Interviewer: The target is a DUF3168 domain-containing protein from Bacillota, and the stretch modelled may be one domain of it. The binder is a 70-residue minibinder.
Target sequence: MIKLRKELLSLLNALHPRVYYQDAPDNAQYPYIVFDFPTSSFDGGGLEVVTVDIDGWARPKDGDTTELELLMEKIKDIDKTTCSNDGFAATFYLENRLALTDDDKKIKRRKFIFQARVFDRS
Starting binder sequence: SPKPLESPAERRAYLRSLEFYLESRLRGAGPDDPKELASLHHMIAYFVGQFPESPVLRELLRRVREKRAQ
Where on the target does the binder sit?

Designer: Mostly on strands: Lys80 to Asn85, Phe88 to Tyr93, then Arg117 and Phe119. Loops at Asp43 to Leu47, Asp86 to Gly87 and Arg121 to Ser122 frame them. So the site mixes apolar surface, such as Ala89 and Phe119, with charges of both signs. Both the structures and the outcomes discussed here are computed, not measured in any experiment.

Interviewer: The starting binder is the first current lead. Take a design with two swaps in its helices, Arg25→Gln and Phe47→Arg. Binder Arg25 hydrogen-bonds target Thr91 and Tyr93, while binder Phe47 rests on target Ala89 and Phe119. Is the pair likely to be harmful to binding?

Designer: Yes, it is predicted to be harmful, by a large margin, so the lead stays. The model finds no reliable placement for the new binder. A charged arginine probably suits the apolar patch at Ala89 and Phe119 poorly, but the two swaps can't be separated here.

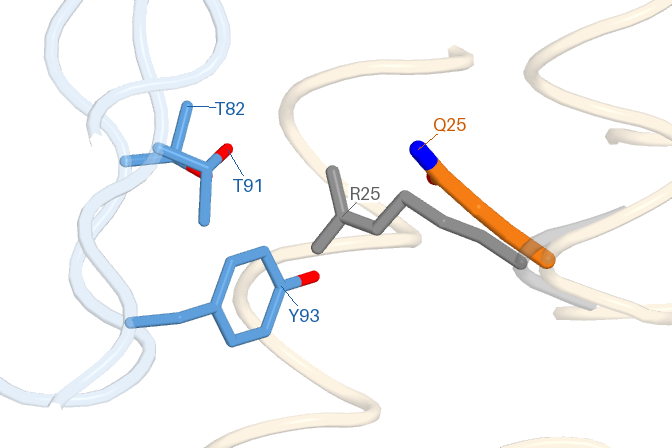
Close-up of Arg25→Gln laid onto the earlier pose, with the old side chain gray, the new one orange and target residues Thr82, Thr91 and Tyr93 blue. In every panel, a dashed line is a polar contact in that particular model; the discussion ignores those that don't recur across predictions.

Interviewer: Next, Lys35→Arg alone, at the second helix. Binder Lys35 hydrogen-bonds the backbone of target Asp77 and Asp79 and lies against target Lys80. Would this swap tighten or loosen the grip on the target?

Designer: Loosen it, and greatly, according to the prediction. The lead is unchanged, and again no dependable pose emerges. Arginine keeps the positive charge, so charge alone doesn't seem to be enough; its larger head group may not fit where lysine does.

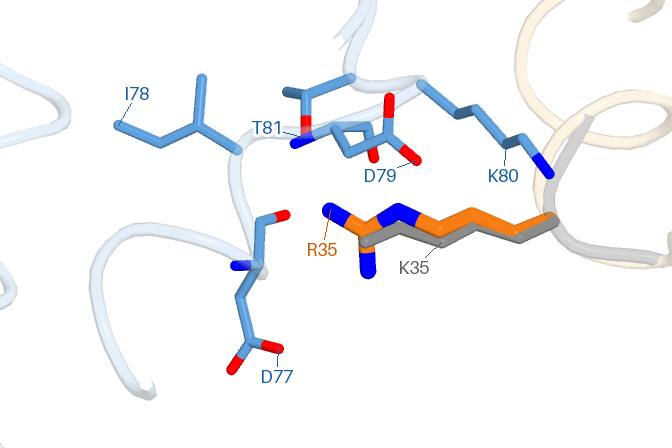
Close-up of Lys35→Arg laid onto the earlier pose, with target residues Asp77, Ile78, Asp79, Lys80 and Thr81.

Interviewer: Now Tyr14→Leu with Ser39→Ala. Binder Tyr14 touches target Gly46, Phe119 and Arg121. Binder Ser39 hydrogen-bonds the backbone of target Lys80, and both its side chain and its backbone bond to target Thr82. Could the pair boost the avidity of the binder for the target?

Designer: No, it is expected to reduce binding severely, and the lead holds. The binder has no trustworthy position in the model. Both swaps remove polar groups, and alanine can't make serine's side-chain hydrogen bonds, but this design doesn't show which loss matters more.

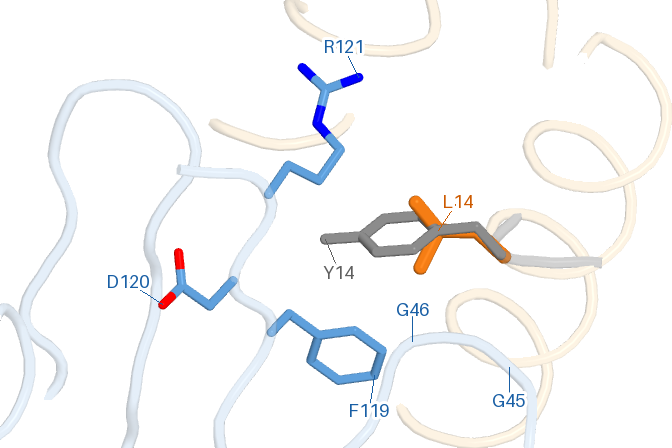
Close-up of Tyr14→Leu laid onto the earlier pose, with target residues Gly45, Gly46, Phe119, Asp120 and Arg121.

Interviewer: Leu5→Phe and Phe20→Arg come together next. Binder Leu5, in the leading loop, sits against target Arg121; binder Phe20, on the first helix, has no steady contact with the target. Is this likely to be harmful?

Designer: No, it is likely beneficial, with a large predicted gain. Both swaps are carried forward in the new current lead. Phe5 still covers target Arg121, and the backbones of binder Lys3 and Pro4 gain hydrogen bonds to that arginine. Arg20 makes no steady contact yet. A flat aromatic ring can stack well on arginine, which may help, though the pair shares the credit.

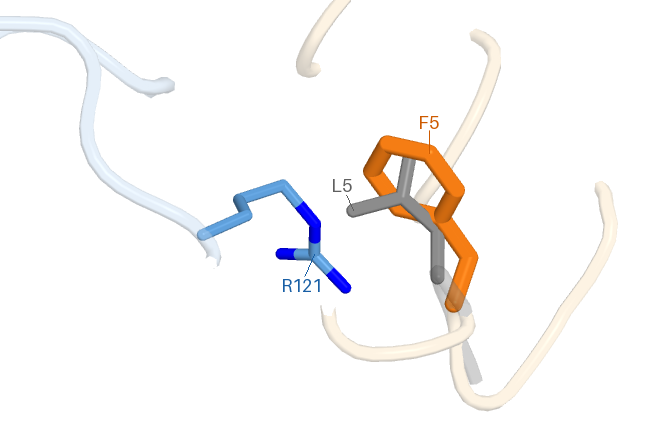
Close-up of Leu5→Phe, with target residue Arg121.

Interviewer: On that lead, consider Ser39→Ala by itself. The serine still has its hydrogen bonds to target Lys80 and Thr82. Does the swap tighten or loosen the grip?

Designer: Loosen it, by a wide predicted margin, so Ser39 stays. The binder shifts, and Ala39 has no steady contact with the target. Other contacts go too, including binder Ser17's hydrogen bond to target Asp43. With only one swap made, the likely cause is the missing hydroxyl.

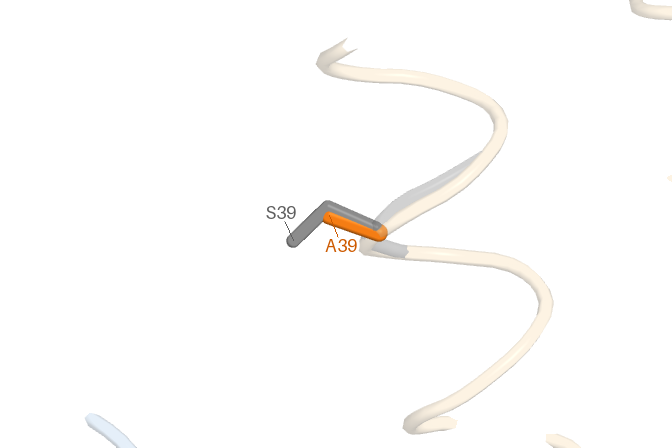
Close-up of Ser39→Ala, with the old binder laid onto the new pose and no target residue close enough to be drawn.

Interviewer: Then Phe5→Met with Glu10→Gln. Binder Phe5 covers target Arg121, and binder Glu10 forms a salt bridge with the same arginine. Could these swaps boost avidity?

Designer: No, binding is predicted to fall sharply, and the lead remains. No reliable pose is found. Glutamine has no charge with which to pair with arginine, and methionine has no ring to lay on it. Either loss could contribute.

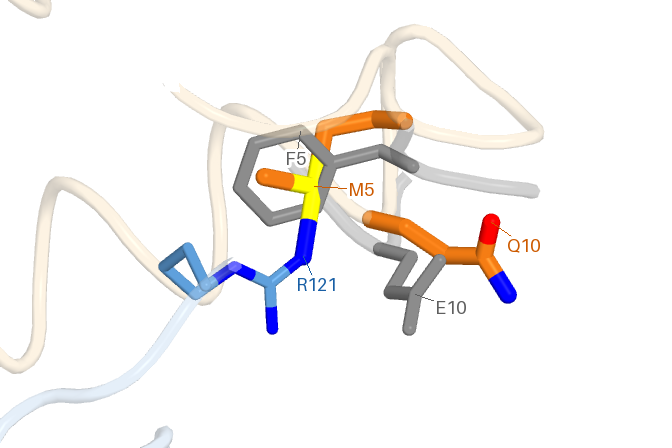
Close-up of Phe5→Met and Glu10→Gln, with target residue Arg121.

Interviewer: Phe5→Ile and Phe47→Met are next. Binder Phe5 lies on target Arg121, and binder Phe47 on target Ala89 and Phe119. Is this pair likely to be harmful to binding?

Designer: Yes, strongly so in the prediction, and neither swap is kept. Ile5 makes only slight contact with target Arg121. Met47 keeps Phe119 but loses Ala89. The pose moves, and binder Lys3 drops its backbone hydrogen bonds to Arg121. Losing two aromatic rings is a plausible reason, with the blame shared.

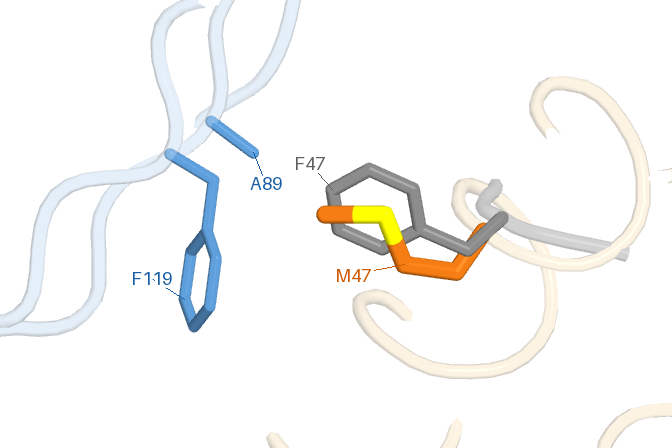
Close-up of Phe47→Met, with target residues Ala89 and Phe119.

Interviewer: What about Tyr14→Met alone? The tyrosine touches target Gly46, Phe119 and Arg121. Would it tighten or loosen the grip?

Designer: Loosen it, with a large predicted loss, so Tyr14 stays in the lead. The model can't place this binder with confidence. Methionine is also apolar and fairly long, so what's missing is probably the aromatic ring, the hydroxyl, or both.

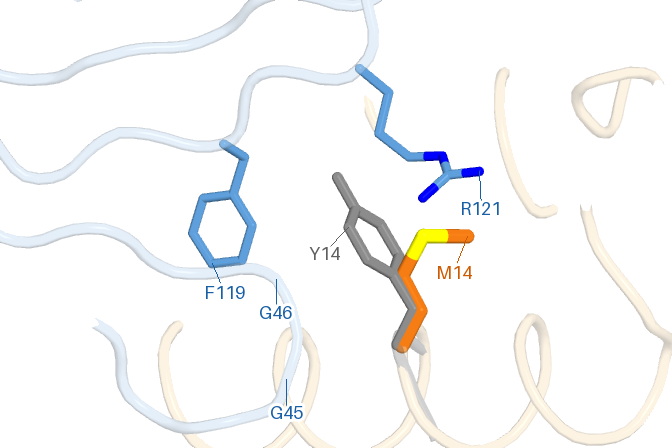
Close-up of Tyr14→Met laid onto the earlier pose, with target residues Gly45, Gly46, Phe119 and Arg121.

Interviewer: Tyr21→Glu and Arg25→Asn, both on the first helix. Binder Tyr21 lies against target Leu47, Arg117 and Phe119; binder Arg25 hydrogen-bonds target Thr91 and Tyr93. Could this design bind more strongly?

Designer: No, much weaker binding is predicted, and the lead carries on unchanged. There is no dependable pose to read contacts from. Asparagine is much shorter than arginine and may not reach Thr91 and Tyr93, but the pair hides each swap's share.

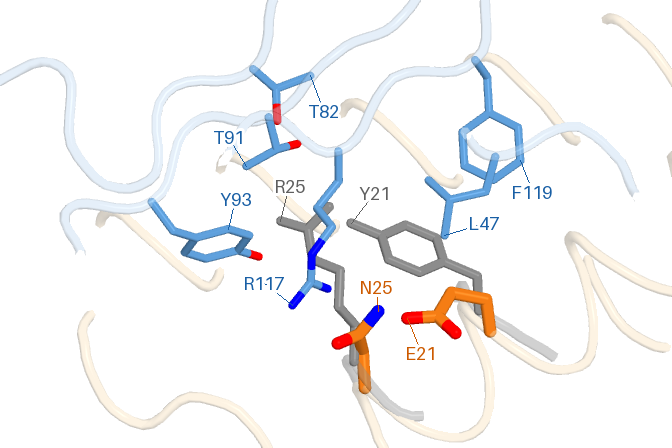
Close-up of Tyr21→Glu and Arg25→Asn laid onto the earlier pose, with target residues Leu47, Thr82, Thr91, Tyr93, Arg117 and Phe119.

Interviewer: Next, Lys3→Gln with Lys35→Gln. Binder Lys3 touches target Arg121 and bonds to it through its backbone. Binder Lys35 bonds to the backbone of target Asp77 and Asp79. Is that likely to be harmful?

Designer: Yes, very harmful in the prediction, so both lysines remain. The modelled complex has no settled arrangement. Position 3 works largely through its backbone, which a swap leaves in place, so the loss of lysine's charge at 35 is the likelier problem. That is only an inference.

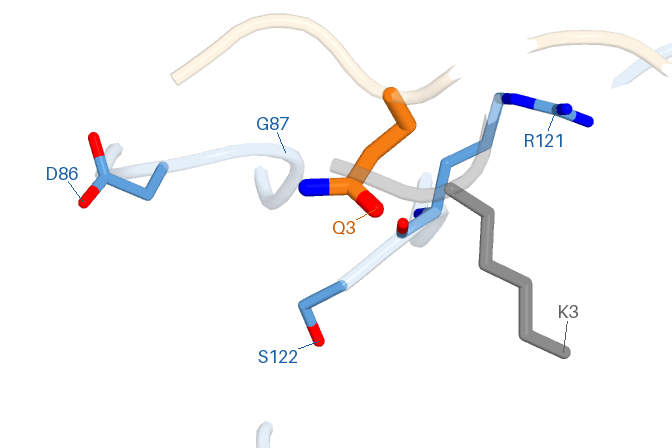
Close-up of Lys3→Gln laid onto the earlier pose, with target residues Asp86, Gly87, Arg121 and Ser122.

Interviewer: Leu18→Gly now, a single swap in the first helix. The leucine rests on target Phe119. Does it tighten or loosen the grip?

Designer: Tighten it, by a plain predicted margin, and Gly18 joins the current lead. Gly18 hardly meets Phe119. Nearby, binder Ser17 gains a hydrogen bond to the backbone of target Leu47, and binder Tyr21 gains one to target Tyr93, while binder Arg25 loses Thr91. Removing bulk may let the neighbors settle closer, but the contacts don't fully explain the gain, and glycine usually weakens a helix.

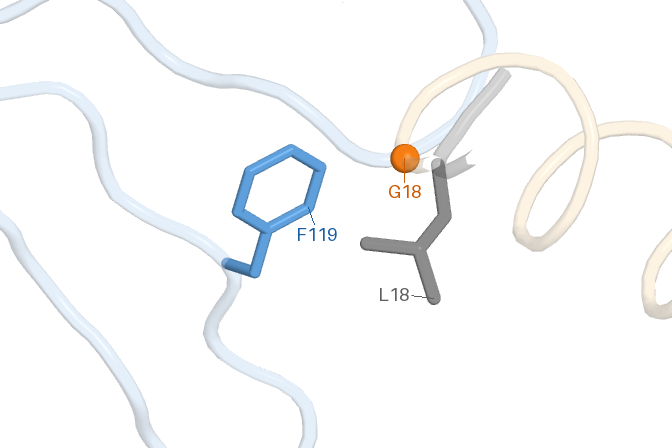
Close-up of Leu18→Gly, with target residue Phe119.

Interviewer: In the leading loop, Pro2→Leu and Pro4→Gly. Binder Pro2 touches target Asp86 and Gly87, and the backbone of binder Pro4 hydrogen-bonds target Arg121. Could they boost avidity?

Designer: No, they are expected to reduce binding, plainly rather than drastically. The prolines stay. Leu2 has no steady contact, and Gly4 only grazes Arg121. Binder Lys3's backbone pairing and binder Glu10's salt bridge with Arg121 also go, despite new hydrogen bonds from binder Ser39, Tyr46 and Gln50. Glycine is more flexible than proline, so a looser loop is one possible reason.

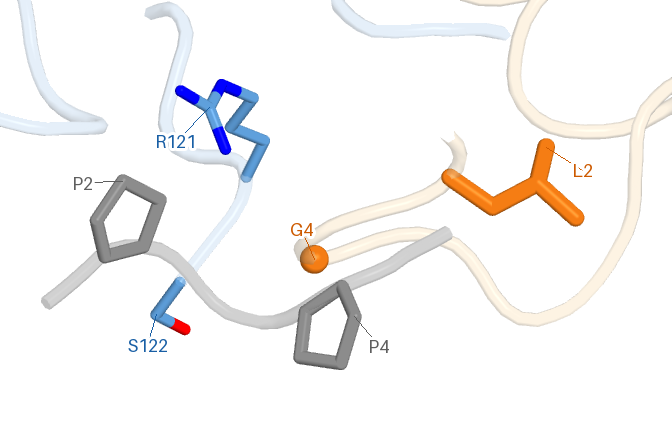
Close-up of Pro2→Leu and Pro4→Gly, with the old binder laid onto the new pose and target residues Arg121 and Ser122.

Interviewer: Tyr21→Phe removes just a hydroxyl. Binder Tyr21 hydrogen-bonds target Tyr93 and also touches Arg117 and Phe119. Is the swap likely to be harmful?

Designer: No, it is likely neutral, so the lead keeps Tyr21. Phe21 touches the same three target residues without the hydrogen bond, and binder Arg25 loses its own bond to Tyr93. The hydroxyl seems to add little to the predicted strength.

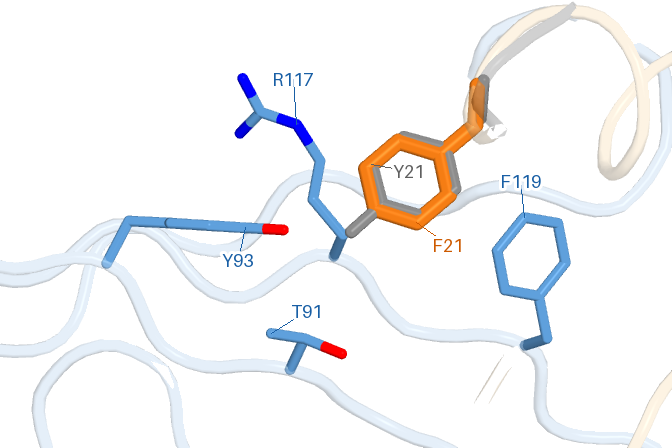
Close-up of Tyr21→Phe, with target residues Thr91, Tyr93, Arg117 and Phe119.

Interviewer: Ala13→Ile with Phe47→Ile is next. Binder Ala13 only skims target Gly45, and binder Phe47 rests on target Phe119. Would the two tighten or loosen the grip?

Designer: Loosen it, with a large predicted drop, and the lead stands. Ile13 presses on Gly45, and Ile47 still meets Phe119. But binder Ser17 loses its hydrogen bonds to the backbone of target Gly46 and Leu47, and binder Arg20 loses a salt bridge with target Asp43. Extra bulk at 13 may disturb that edge, though the swap at 47 could matter as much.

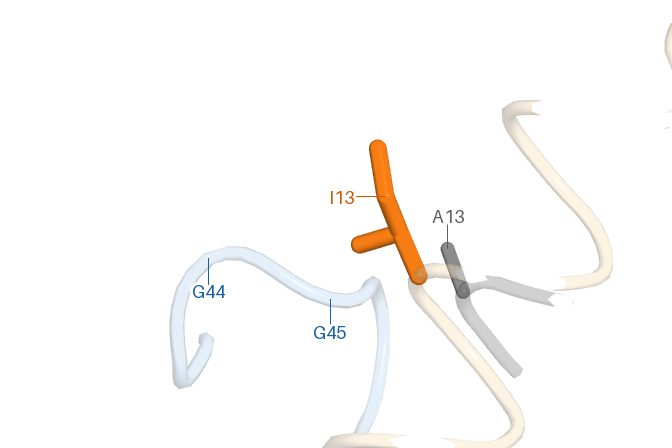
Close-up of Ala13→Ile, with target residues Gly44 and Gly45.

Interviewer: Then Phe5→Trp and Lys35→Glu. Binder Phe5 covers target Arg121, and binder Lys35 bonds to the backbone of target Asp77 and Asp79. Could this pair boost binding?

Designer: No, a severe loss is predicted, and neither swap is kept. The binder finds no credible placement. Glutamate puts a negative charge beside two aspartates, a likely source of repulsion. The effect of Trp5 can't be judged from this design.

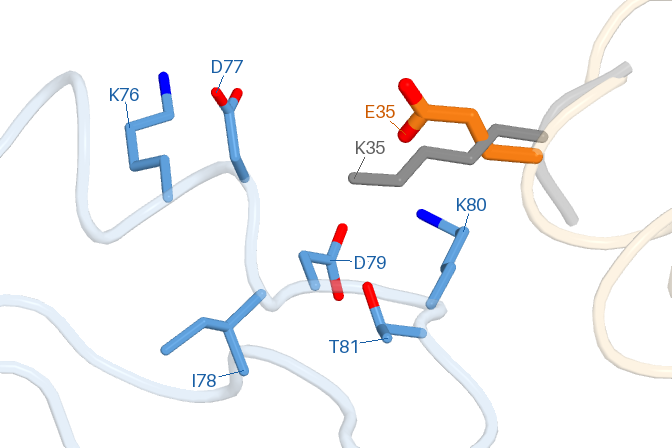
Close-up of Lys35→Glu laid onto the earlier pose, with target residues Lys76, Asp77, Ile78, Asp79, Lys80 and Thr81.

Interviewer: Tyr21→Glu returns, now with His42→Glu. Binder Tyr21 touches target Tyr93, Arg117 and Phe119. Binder His42 sits on target Thr82 and hydrogen-bonds its backbone and target Ser84. Is this likely to be harmful?

Designer: No, it is likely beneficial, a plain predicted gain, and both glutamates enter the new current lead. Glu21 forms a salt bridge with target Arg117 and still touches Phe119. Glu42 keeps Thr82 and the bond to Ser84 but loses the one to Thr82's backbone. The new pairing of opposite charges at Arg117 is a sensible explanation, though the swaps came together.

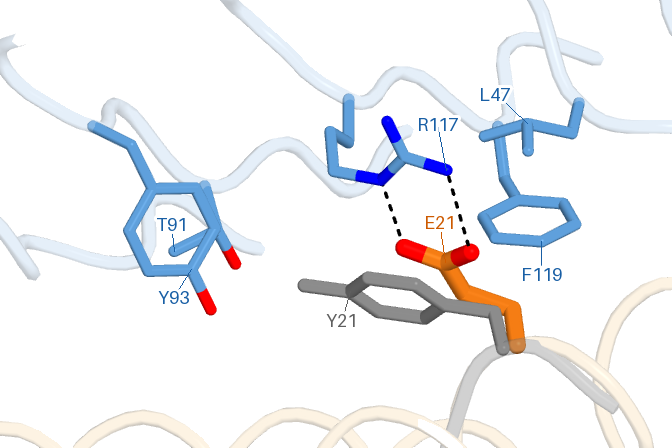
Close-up of Tyr21→Glu, with target residues Leu47, Thr91, Tyr93, Arg117 and Phe119.

Interviewer: From there, Tyr14→His and Glu42→Ile. Binder Tyr14 touches target Gly46, Phe119 and Arg121; binder Glu42 touches target Thr82 and hydrogen-bonds Ser84. Does the grip tighten or loosen?

Designer: It loosens greatly in the prediction, so the lead is unchanged. No pose can be trusted. Isoleucine can't hydrogen-bond Ser84 through its side chain, and histidine is a smaller ring than tyrosine. Either might be responsible.

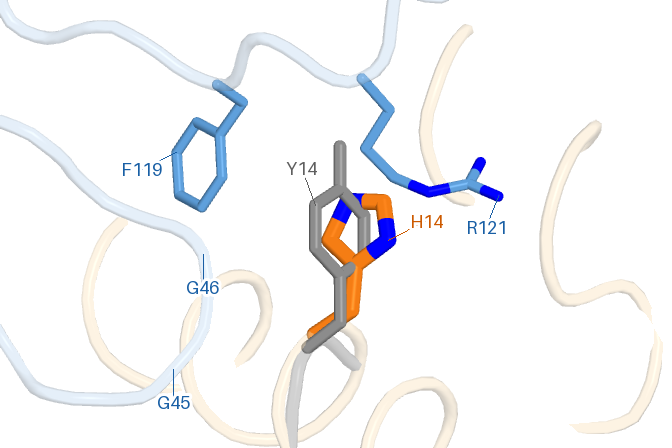
Close-up of Tyr14→His laid onto the earlier pose, with target residues Gly45, Gly46, Phe119 and Arg121.

Interviewer: Phe47→Ser stands alone this time. The phenylalanine rests on target Phe119. Could the swap boost avidity?

Designer: No, it likely cuts binding heavily, and Phe47 stays. Ser47 scarcely reaches Phe119, and binder Tyr14 loses that residue as well. Binder Lys3's backbone bonds to target Arg121 also disappear, while a few new contacts near Ser122 and Leu47 don't make up for it. Serine is small and polar, a poor replacement for a ring on an apolar surface.

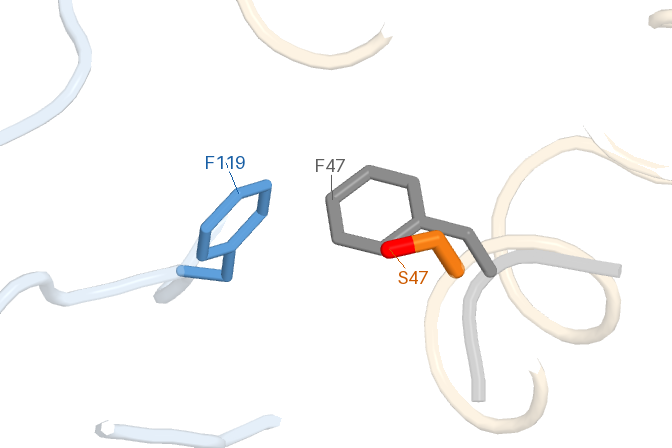
Close-up of Phe47→Ser, with target residue Phe119.

Interviewer: And Pro4→Ser with Tyr46→Asn? Binder Pro4 makes slight contact with target Arg121. Binder Tyr46 lies against target Ser84, Gly87, Phe88 and Ala89, and hydrogen-bonds the backbone of Gly87 and Phe88. Is the pair likely to be harmful?

Designer: Yes, the prediction is a large loss, and the lead stays as it is. The model offers no reliable pose. Asparagine is polar but far smaller than tyrosine, so it probably can't cover the same surface. Ser4 may add to the damage.

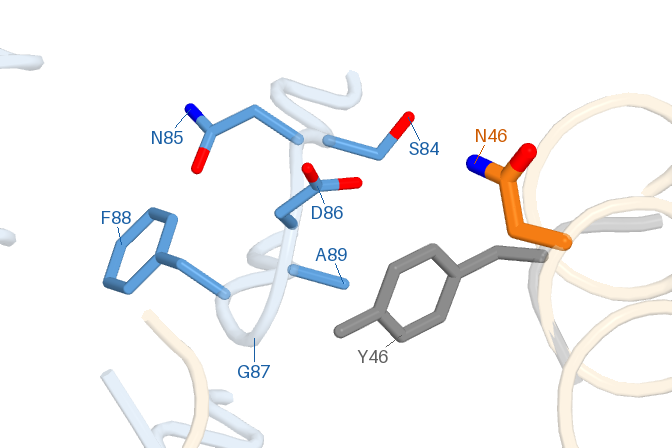
Close-up of Tyr46→Asn laid onto the earlier pose, with target residues Ser84, Asn85, Asp86, Gly87, Phe88 and Ala89.

Interviewer: Which design ends up as the overall best?

Designer: The one carrying Leu5→Phe, Leu18→Gly, Phe20→Arg, Tyr21→Glu and His42→Glu. It is predicted to bind far better than the starting binder, with a confidently modelled interface. Whether it binds in reality is unknown.
Final binder sequence: SPKPFESPAERRAYLRSGERELESRLRGAGPDDPKELASLHEMIAYFVGQFPESPVLRELLRRVREKRAQ

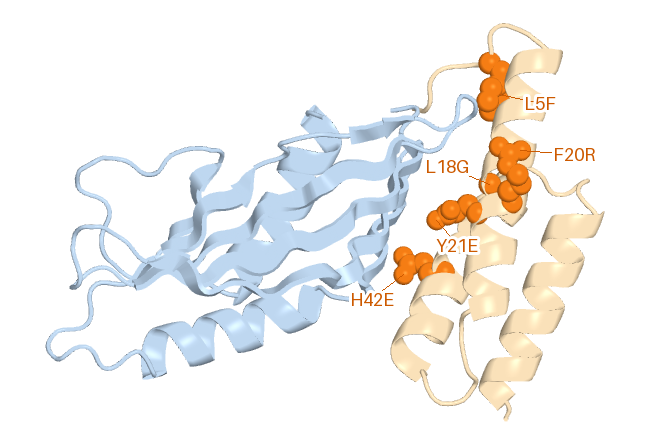
The whole final complex, with the target pale blue, the binder pale orange and the side chains that differ from the start shown as orange spheres.

Interviewer: So what does this target want from a binder?

Designer: The predictions favor an aromatic anchor at binder position 14, where tyrosine outdoes methionine, and at 47, where phenylalanine outdoes serine; both face target Phe119. They favor serine at 39 for its hydrogen bonds to Lys80 and Thr82, and lysine at 35 beside Asp77 and Asp79, since even arginine fails there. Those four lessons rest on single swaps.

Others are less certain because swaps came together. Phenylalanine at 5 looks good over Arg121, tyrosine at 46 seems worth keeping along Ser84 to Ala89, and the prolines at 2 and 4 are best left alone as a pair. Glutamate at 21 appears to suit Arg117, and glutamate at 42 is compatible with Thr82 and Ser84. Arg25 is probably worth keeping too. Glycine at 18 is favored on its own evidence, but without a clear reason.

What the predictions advise against is trimming the aromatic anchors, removing Ser39's hydroxyl, or changing Lys35 at all. They also give reason for caution about adding bulk at 13, or giving up Glu10's negative charge near Arg121.